Researcher: The target is bacterial ribosomal RNA small subunit methyltransferase G.

Its sequence is: MLSFLKNNFPITPEASEKLKIYIDTLKEWNGRFNLTSFDDDQLWEEVVESSVIFADTIADLQPVRSSFNLCDIGSGAGIPGMIIKIVMPDIQVDLIEATGKKAVFLSEIKKKLGLEGLEIVNKDAREFALRDKKLYNVATGRAFGKKFMKYAFSLVSPEGYVLYYSKKIKKGEFEREPDCVRDYGRASVLIWKNG

The starting nanobody, numbered sequentially along the chain, is: EVQLVESGGGVVQPGGSLRLSCAASGFTFSLHSMYWYRQAAGIERELIASINFGGYTLYVKSVKGRFTISRDNSENTMYLQMNSLRAEDTGLYYCATRQNVYTFNPEDIHWGQGTLVTVSS

Backbone model:
Amino acid sequence: MLSFLKNNFPITPEASEKLKIYIDTLKEWNGRFNLTSFDDDQLWEEVVESSVIFADTIADLQPVRSSFNLCDIGSGAGIPGMIIKIVMPDIQVDLIEATGKKAVFLSEIKKKLGLEGLEIVNKDAREFALRDKKLYNVATGRAFGKKFMKYAFSLVSPEGYVLYYSKKIKKGEFEREPDCVRDYGRASVLIWKNG
Amino acid sequence: EVQLVESGGGVVQPGGSLRLSCAASGFTFSLHSMYWYRQAAGIERELIASINFGGYTLYVKSVKGRFTISRDNSENTMYLQMNSLRAEDTGLYYCATRQNVYTFNPEDIHWGQGTLVTVSS
């Protein structure tokens, strides 16, 4: 629901309009292609609100930079990476998604919204993480548990951050405990600093 | 013009408590995230706690459980309650705020002048 978002997070009118278009497009595609398991009436809370908390956390943690890049590992329908890009339009975002159908959806959203500085990488996360290339200021993820950490840390530059979504924090779930936790009540963002 | 004025710093023994305040003016306080930073001698400023305008908080590991950030939007004031103080908490404590848009521009960060906390026996 947009009113909750505007009351709790600095969402611009432009970002609000793009979020509506994203949700409407996701509803249309999900009816035919099972892009997410959430019902249409859950999408604002389970997709948008759950993703905006990442952007809110990034804004608190990041030092001032002339450029900023993020990779979203196992992005799926763009959760959280597409939502982060919509609300933080000045950053560069790479969405890592192995499923061709989901990558096509993400490309359609990019085109529909005219998003620049967004790359859809249709590759397996492990294969991408083993590449000897670009490092990121932030790596995000939500579905991958312990295996996420190995891949995420390999993709993040020194002094960068790994952020992970958690509805229910379990002690011992990760080999390394988070350096910080941003608690939003029903969900948290777990935070590790690389180095 | 944005102004942030810290107060409440002082000298305290280990194990003691202090409460810092940050009085804000020149912007709509209730629509801004607020931050406490700490700077020890010879070290860069570090974020220690934040509270966004929805009231959600973040604490770094070194202060979690000992420090509490809060805000009073009717008074345009942010607070930091510091309990169980340690020698390593000694430093200059800065109040900061960021413009409400998610941008990475140094002009979006506004700083107070700082208040000194010294933890010594």

Modeller: Every structure and outcome here is a computed prediction, not a laboratory measurement.

Researcher: With the edit S50D in CDR2, would the binder hold the target more firmly?

Modeller: No, it is predicted to hold less firmly. Binder Ser50 hydrogen-bonds to target Asp60. Aspartate gains a salt bridge to target Arg182 but puts a negative charge beside Asp60, and that repulsion probably outweighs the gain. The starting design remains the running best.

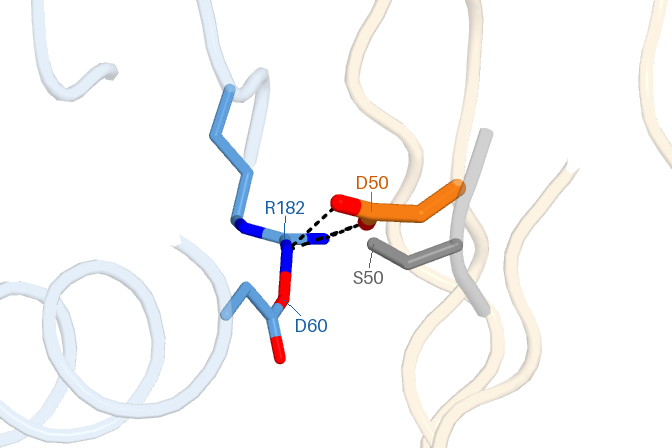
S50D is shown with the old side chain gray, the new one orange, and target Asp60 and Arg182 blue. Each close-up shows one of several predicted models, with close polar atoms joined by dashes; some don't hold up in repeat predictions, and the text doesn't count them.

Researcher: Is L58Y, also in CDR2, deleterious to binding?

Modeller: Yes, severely so in the prediction. Binder Leu58 rests against target Arg182, whereas the tyrosine variant cannot be placed reliably on the target. The aromatic ring may be too large for the space.

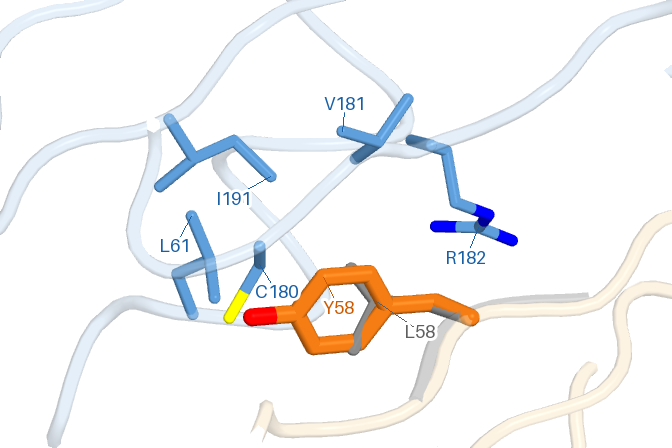
L58Y is overlaid on the earlier pose, near target Leu61, Cys180, Arg182 and Ile191.

Researcher: Does the N52L variant hold on more tightly?

Modeller: Seemingly not; its modelled grip loosens sharply. Asn52 in CDR2 hydrogen-bonds to target Asp56, and with leucine no dependable binding arrangement emerges. A likely cause is that a hydrocarbon side chain leaves the carboxylate without its partner.

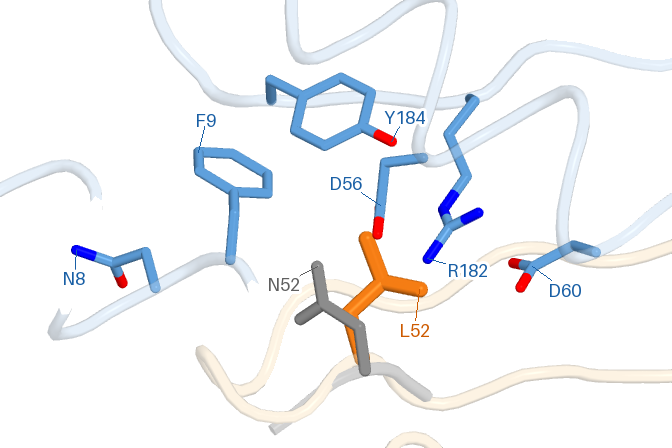
N52L is overlaid on the earlier pose, near target Asn8, Asp56 and Asp60.

Researcher: Would S50K give the binder a firmer hold?

Modeller: No, a far weaker one is predicted. Lysine might seem a natural replacement for the serine bonded to target Asp60, yet the variant finds no convincing fit. Its length, or a positive charge near target Arg182, may be the trouble.

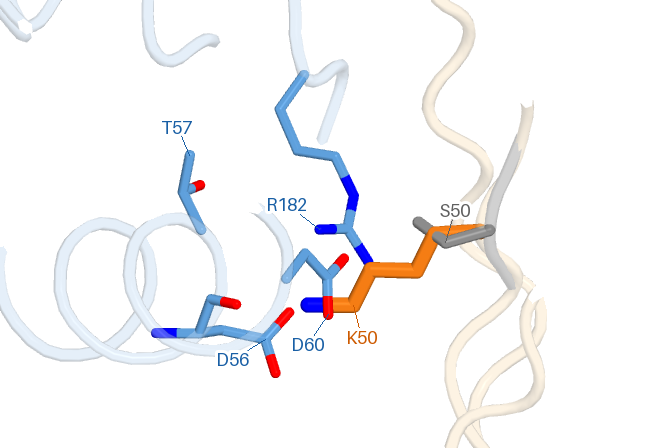
S50K is overlaid on the earlier pose, near target Asp56, Asp60 and Arg182.

Researcher: Is G54N, in CDR2, deleterious?

Modeller: Yes, it is predicted to be. Binder Gly54 grazes target Asn8, and asparagine only brushes Asn7, Asn8 and Phe9. Meanwhile binder Phe53, Tyr56 and Tyr102 each lose some packing, so adding a side chain may disturb how the loop sits.

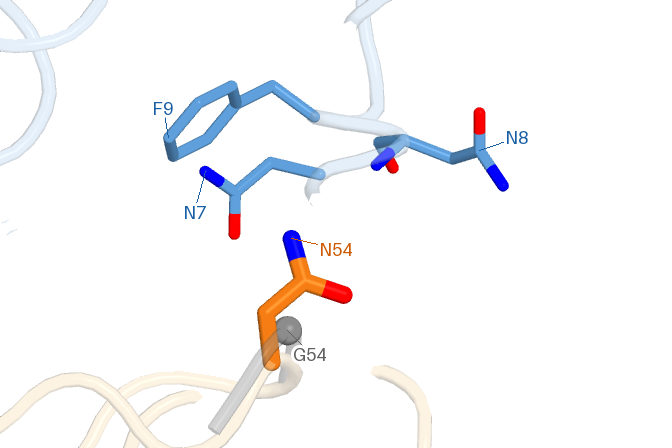
G54N is shown beside target Asn7, Asn8 and Phe9.

Researcher: In CDR3, does F104L tighten the grip?

Modeller: Seemingly yes; computed binding improves, and this becomes the running best. Binder Phe104 lies against target Gln62, Phe68, Met88 and Ile91. Leucine keeps all but Ile91 and adds a backbone-to-backbone hydrogen bond with target Arg65. The smaller side chain may let the loop settle better onto this largely hydrophobic patch.

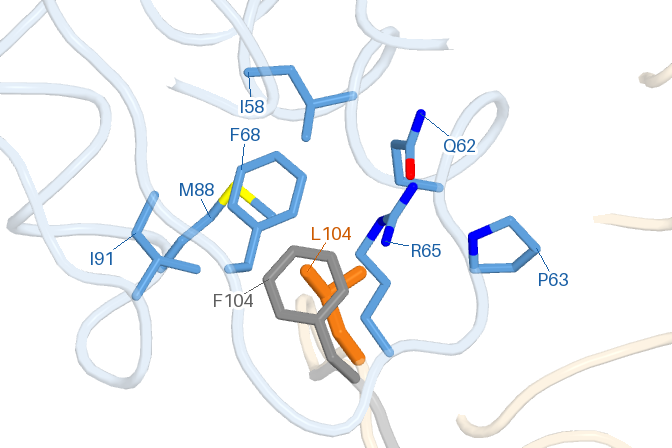
F104L is shown among target Gln62, Arg65, Phe68, Met88 and Ile91.

Researcher: With P106E added, would the binder hold more firmly?

Modeller: No, less firmly, by prediction. Proline and glutamate at this CDR3 position both lean on target Val64, so the contacts do not explain the decline.

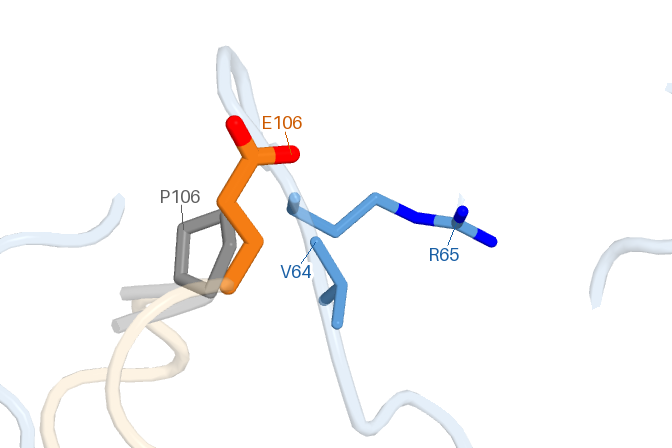
P106E is shown beside target Val64 and Arg65.

Researcher: Is F53R, in CDR2, deleterious to binding?

Modeller: No, it is predicted to be advantageous, and it joins F104L in the running best. Binder Phe53 covers target Asn7 through Pro10. Arginine stays against Asn7 and Asn8 and hydrogen-bonds to the backbone of target Lys6. Binder Tyr37 and Asn52 gain bonds to target Gln62 and Asn8, though binder Tyr102 loses its bond to target Asp56. The polar edge around Lys6 may suit a long hydrogen-bond donor better than a ring.

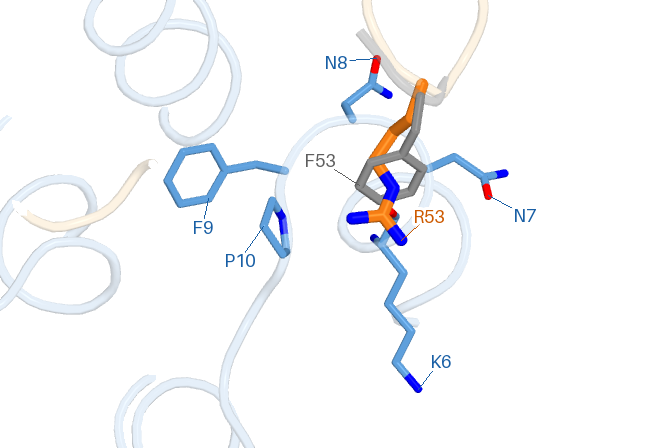
F53R is shown along target Lys6 through Pro10.

Researcher: Does the P106S variant hold on more tightly?

Modeller: Seemingly not; its predicted grip stays similar, and proline is retained. Serine only skims target Val64, where proline sits snugly, which suggests that this packing contributes little.

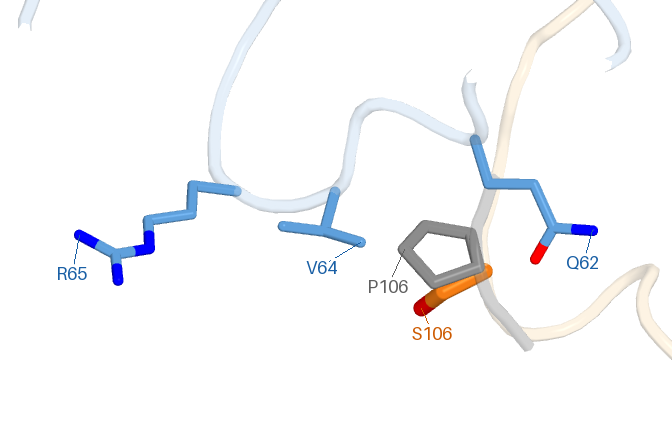
P106S is shown beside target Gln62, Val64 and Arg65.

Researcher: Would the binder hold more firmly with L58W?

Modeller: No, far less firmly in the prediction. Binder Leu58 now contacts target Cys180 and Arg182, and the tryptophan variant has no trustworthy docked position. As with tyrosine, excess bulk is a plausible cause.

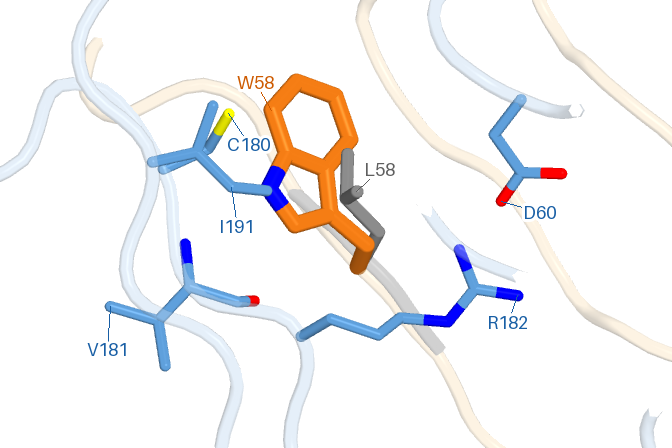
L58W is overlaid on the earlier pose, near target Cys180, Arg182 and Ile191.

Researcher: Is Y35N, in CDR1, deleterious?

Modeller: No, it is computed to be advantageous and is carried forward. Binder Tyr35 presses against target Asp60 and hydrogen-bonds to it. Asparagine hardly reaches Asp60 or Gln62, but binder Ser33 now bonds to Asp60. Removing the ring may let that small neighbour approach the acid.

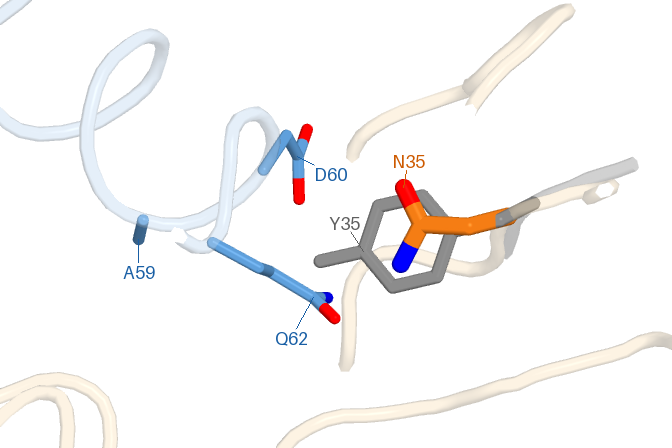
Y35N is shown beside target Ala59, Asp60 and Gln62.

Researcher: Does L104P give a tighter grip?

Modeller: Seemingly not; the modelled grip is much the same, so leucine stays. Binder Leu104 at this stage contacts target Ala59, Phe68 and Met88, while proline meets Val64, Arg65 and Asp90 instead. One set of contacts may compensate for the other.

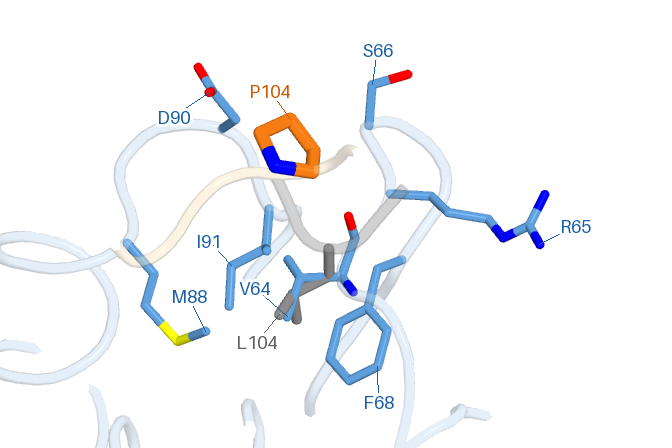
L104P is shown among target Val64, Arg65, Phe68, Met88 and Asp90.

Researcher: With S33K in CDR1, would the hold be firmer?

Modeller: No, it is expected to be far weaker. Lysine replaces serine's hydrogen bond to target Asp60 with salt bridges to both Asp56 and Asp60. However, binder Asn52 loses its bonds to target Asn8 and Asp56. Lysine appears to displace a network worth more than the new charge pairs.

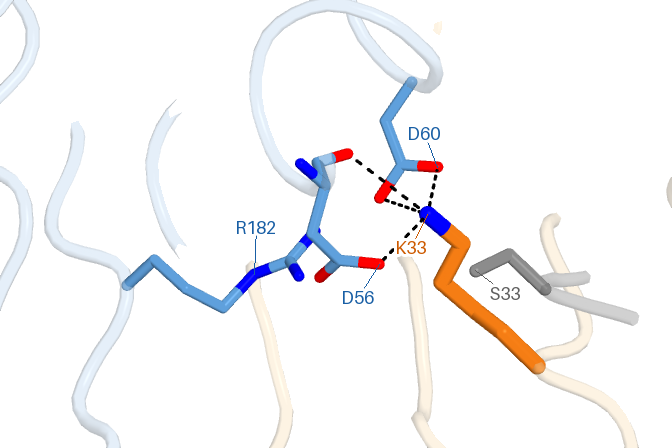
S33K is shown beside target Asp56, Asp60 and Arg182.

Researcher: Is Y102F, in CDR3, deleterious?

Modeller: No, it is predicted to be neutral, and tyrosine is kept. Binder Tyr102 lies on target Phe9, Pro10 and Thr12 and bonds to the Pro10 backbone. Phenylalanine gives up that bond but reaches further hydrophobic target residues, including Ile11, Val52, Val87 and Met88. Hydrogen bonds also shift elsewhere, and the gains and losses may cancel.

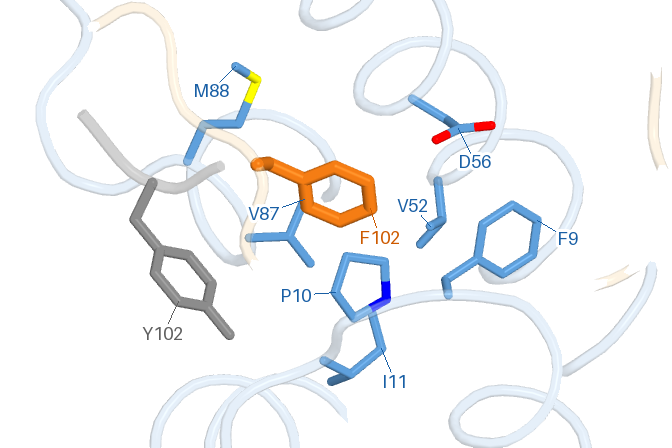
Y102F is shown with the old binder overlaid on the new pose, near target Phe9, Pro10, Val87 and Met88.

Researcher: Does the I51Y variant hold on more tightly?

Modeller: Seemingly not; its computed grip loosens. Ile51 in CDR2 only grazes target Arg182, and tyrosine makes no consistent target contact. Despite gains around target Asp60, binder Asn52, Arg53 and Gly54 lose contacts with target Asn7 or Asn8, suggesting an indirect effect on the loop's position.

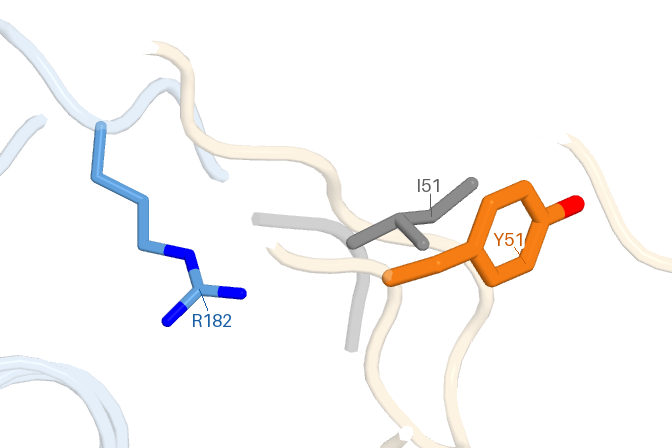
I51Y is shown with target Arg182.

Researcher: Would S50T make the binder hold more firmly?

Modeller: No, about as firmly as before in the prediction, so serine remains. Binder Ser50 now hydrogen-bonds to target Asp60 and Arg182. Threonine keeps the Asp60 bond and also packs against that residue. Set beside aspartate and lysine, this suggests that a small, uncharged side chain with a hydroxyl suits the site.

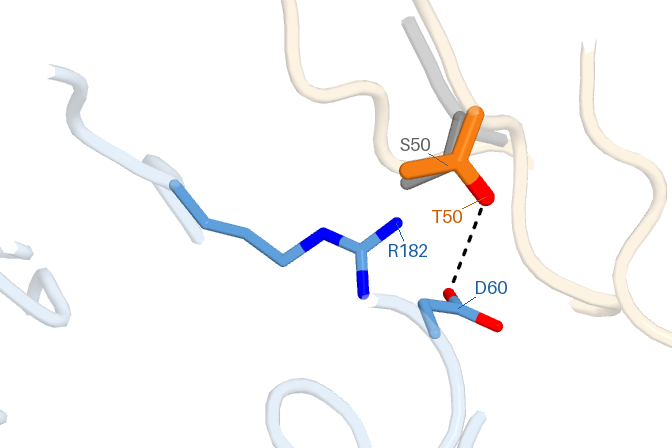
S50T is shown beside target Asp60 and Arg182.

Researcher: Is L58V deleterious to binding?

Modeller: Yes, it is predicted to be strongly deleterious. In the running best, Leu58 contacts target Cys180, Arg182 and Ile191, and the shorter valine misses Ile191. That is a small visible change for so large a drop, but together with the aromatic variants it suggests a strict requirement for size and shape.

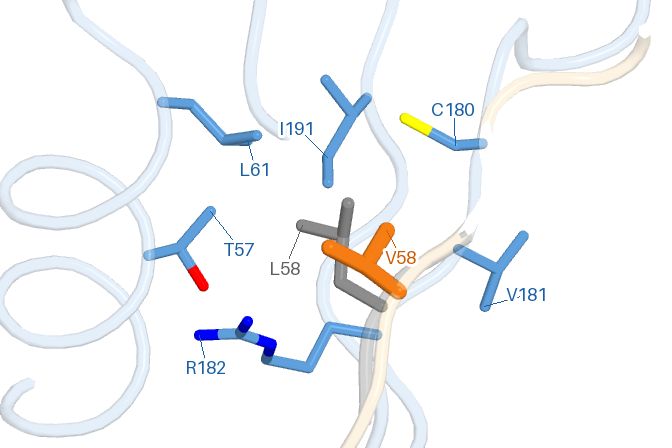
L58V is shown among target Leu61, Cys180, Arg182 and Ile191.

Researcher: Does I109V, in CDR3, tighten the grip?

Modeller: Seemingly not; the predicted grip is similar, and isoleucine stays. Both side chains rest on target Gln62, so the extra carbon appears dispensable here.

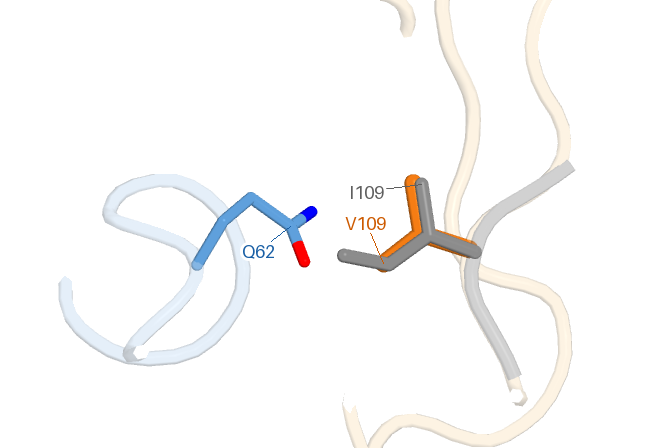
I109V is shown beside target Gln62.

Researcher: Which design is best overall?

Modeller: The one carrying Y35N, F53R and F104L. It is predicted to bind far better than the starting nanobody, and its interface is modelled with confidence.

Its sequence is: EVQLVESGGGVVQPGGSLRLSCAASGFTFSLHSMNWYRQAAGIERELIASINRGGYTLYVKSVKGRFTISRDNSENTMYLQMNSLRAEDTGLYYCATRQNVYTLNPEDIHWGQGTLVTVSS

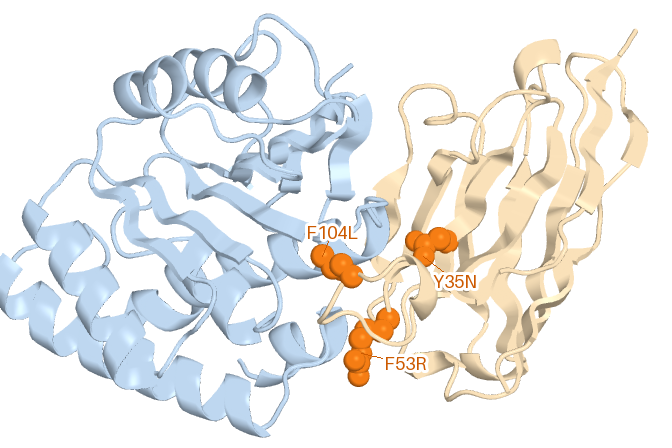
The final complex shows the target in pale blue and the binder in pale orange, with side chains changed from the start as orange spheres.

Researcher: What does this target want from a binder?

Modeller: Around target Asp56 and Asp60, the predictions favor compact, neutral hydrogen-bonding side chains: binder Ser33, Asn52, and serine or threonine at 50, with asparagine preferred to tyrosine at 35. Along target Lys6 to Asn8, they favor binder Arg53 and Gly54, both bonded to the target's backbone.

For packing, they favor binder Leu58 against target Cys180, Arg182 and Ile191, and accept either tyrosine or phenylalanine at 102 over target Phe9 and Pro10. At binder position 104, leucine beside target Phe68 and Met88 outdoes phenylalanine, and proline does about as well through different contacts. Serine at 106 and valine at 109 are tolerated.

The predictions argue against lysine at binder position 33, either charge at 50, leucine at 52, added bulk at 51 or 54, glutamate at 106, and valine or large aromatic rings at 58. Near the target's aspartates, they favor preserving the hydrogen-bond network over adding salt bridges.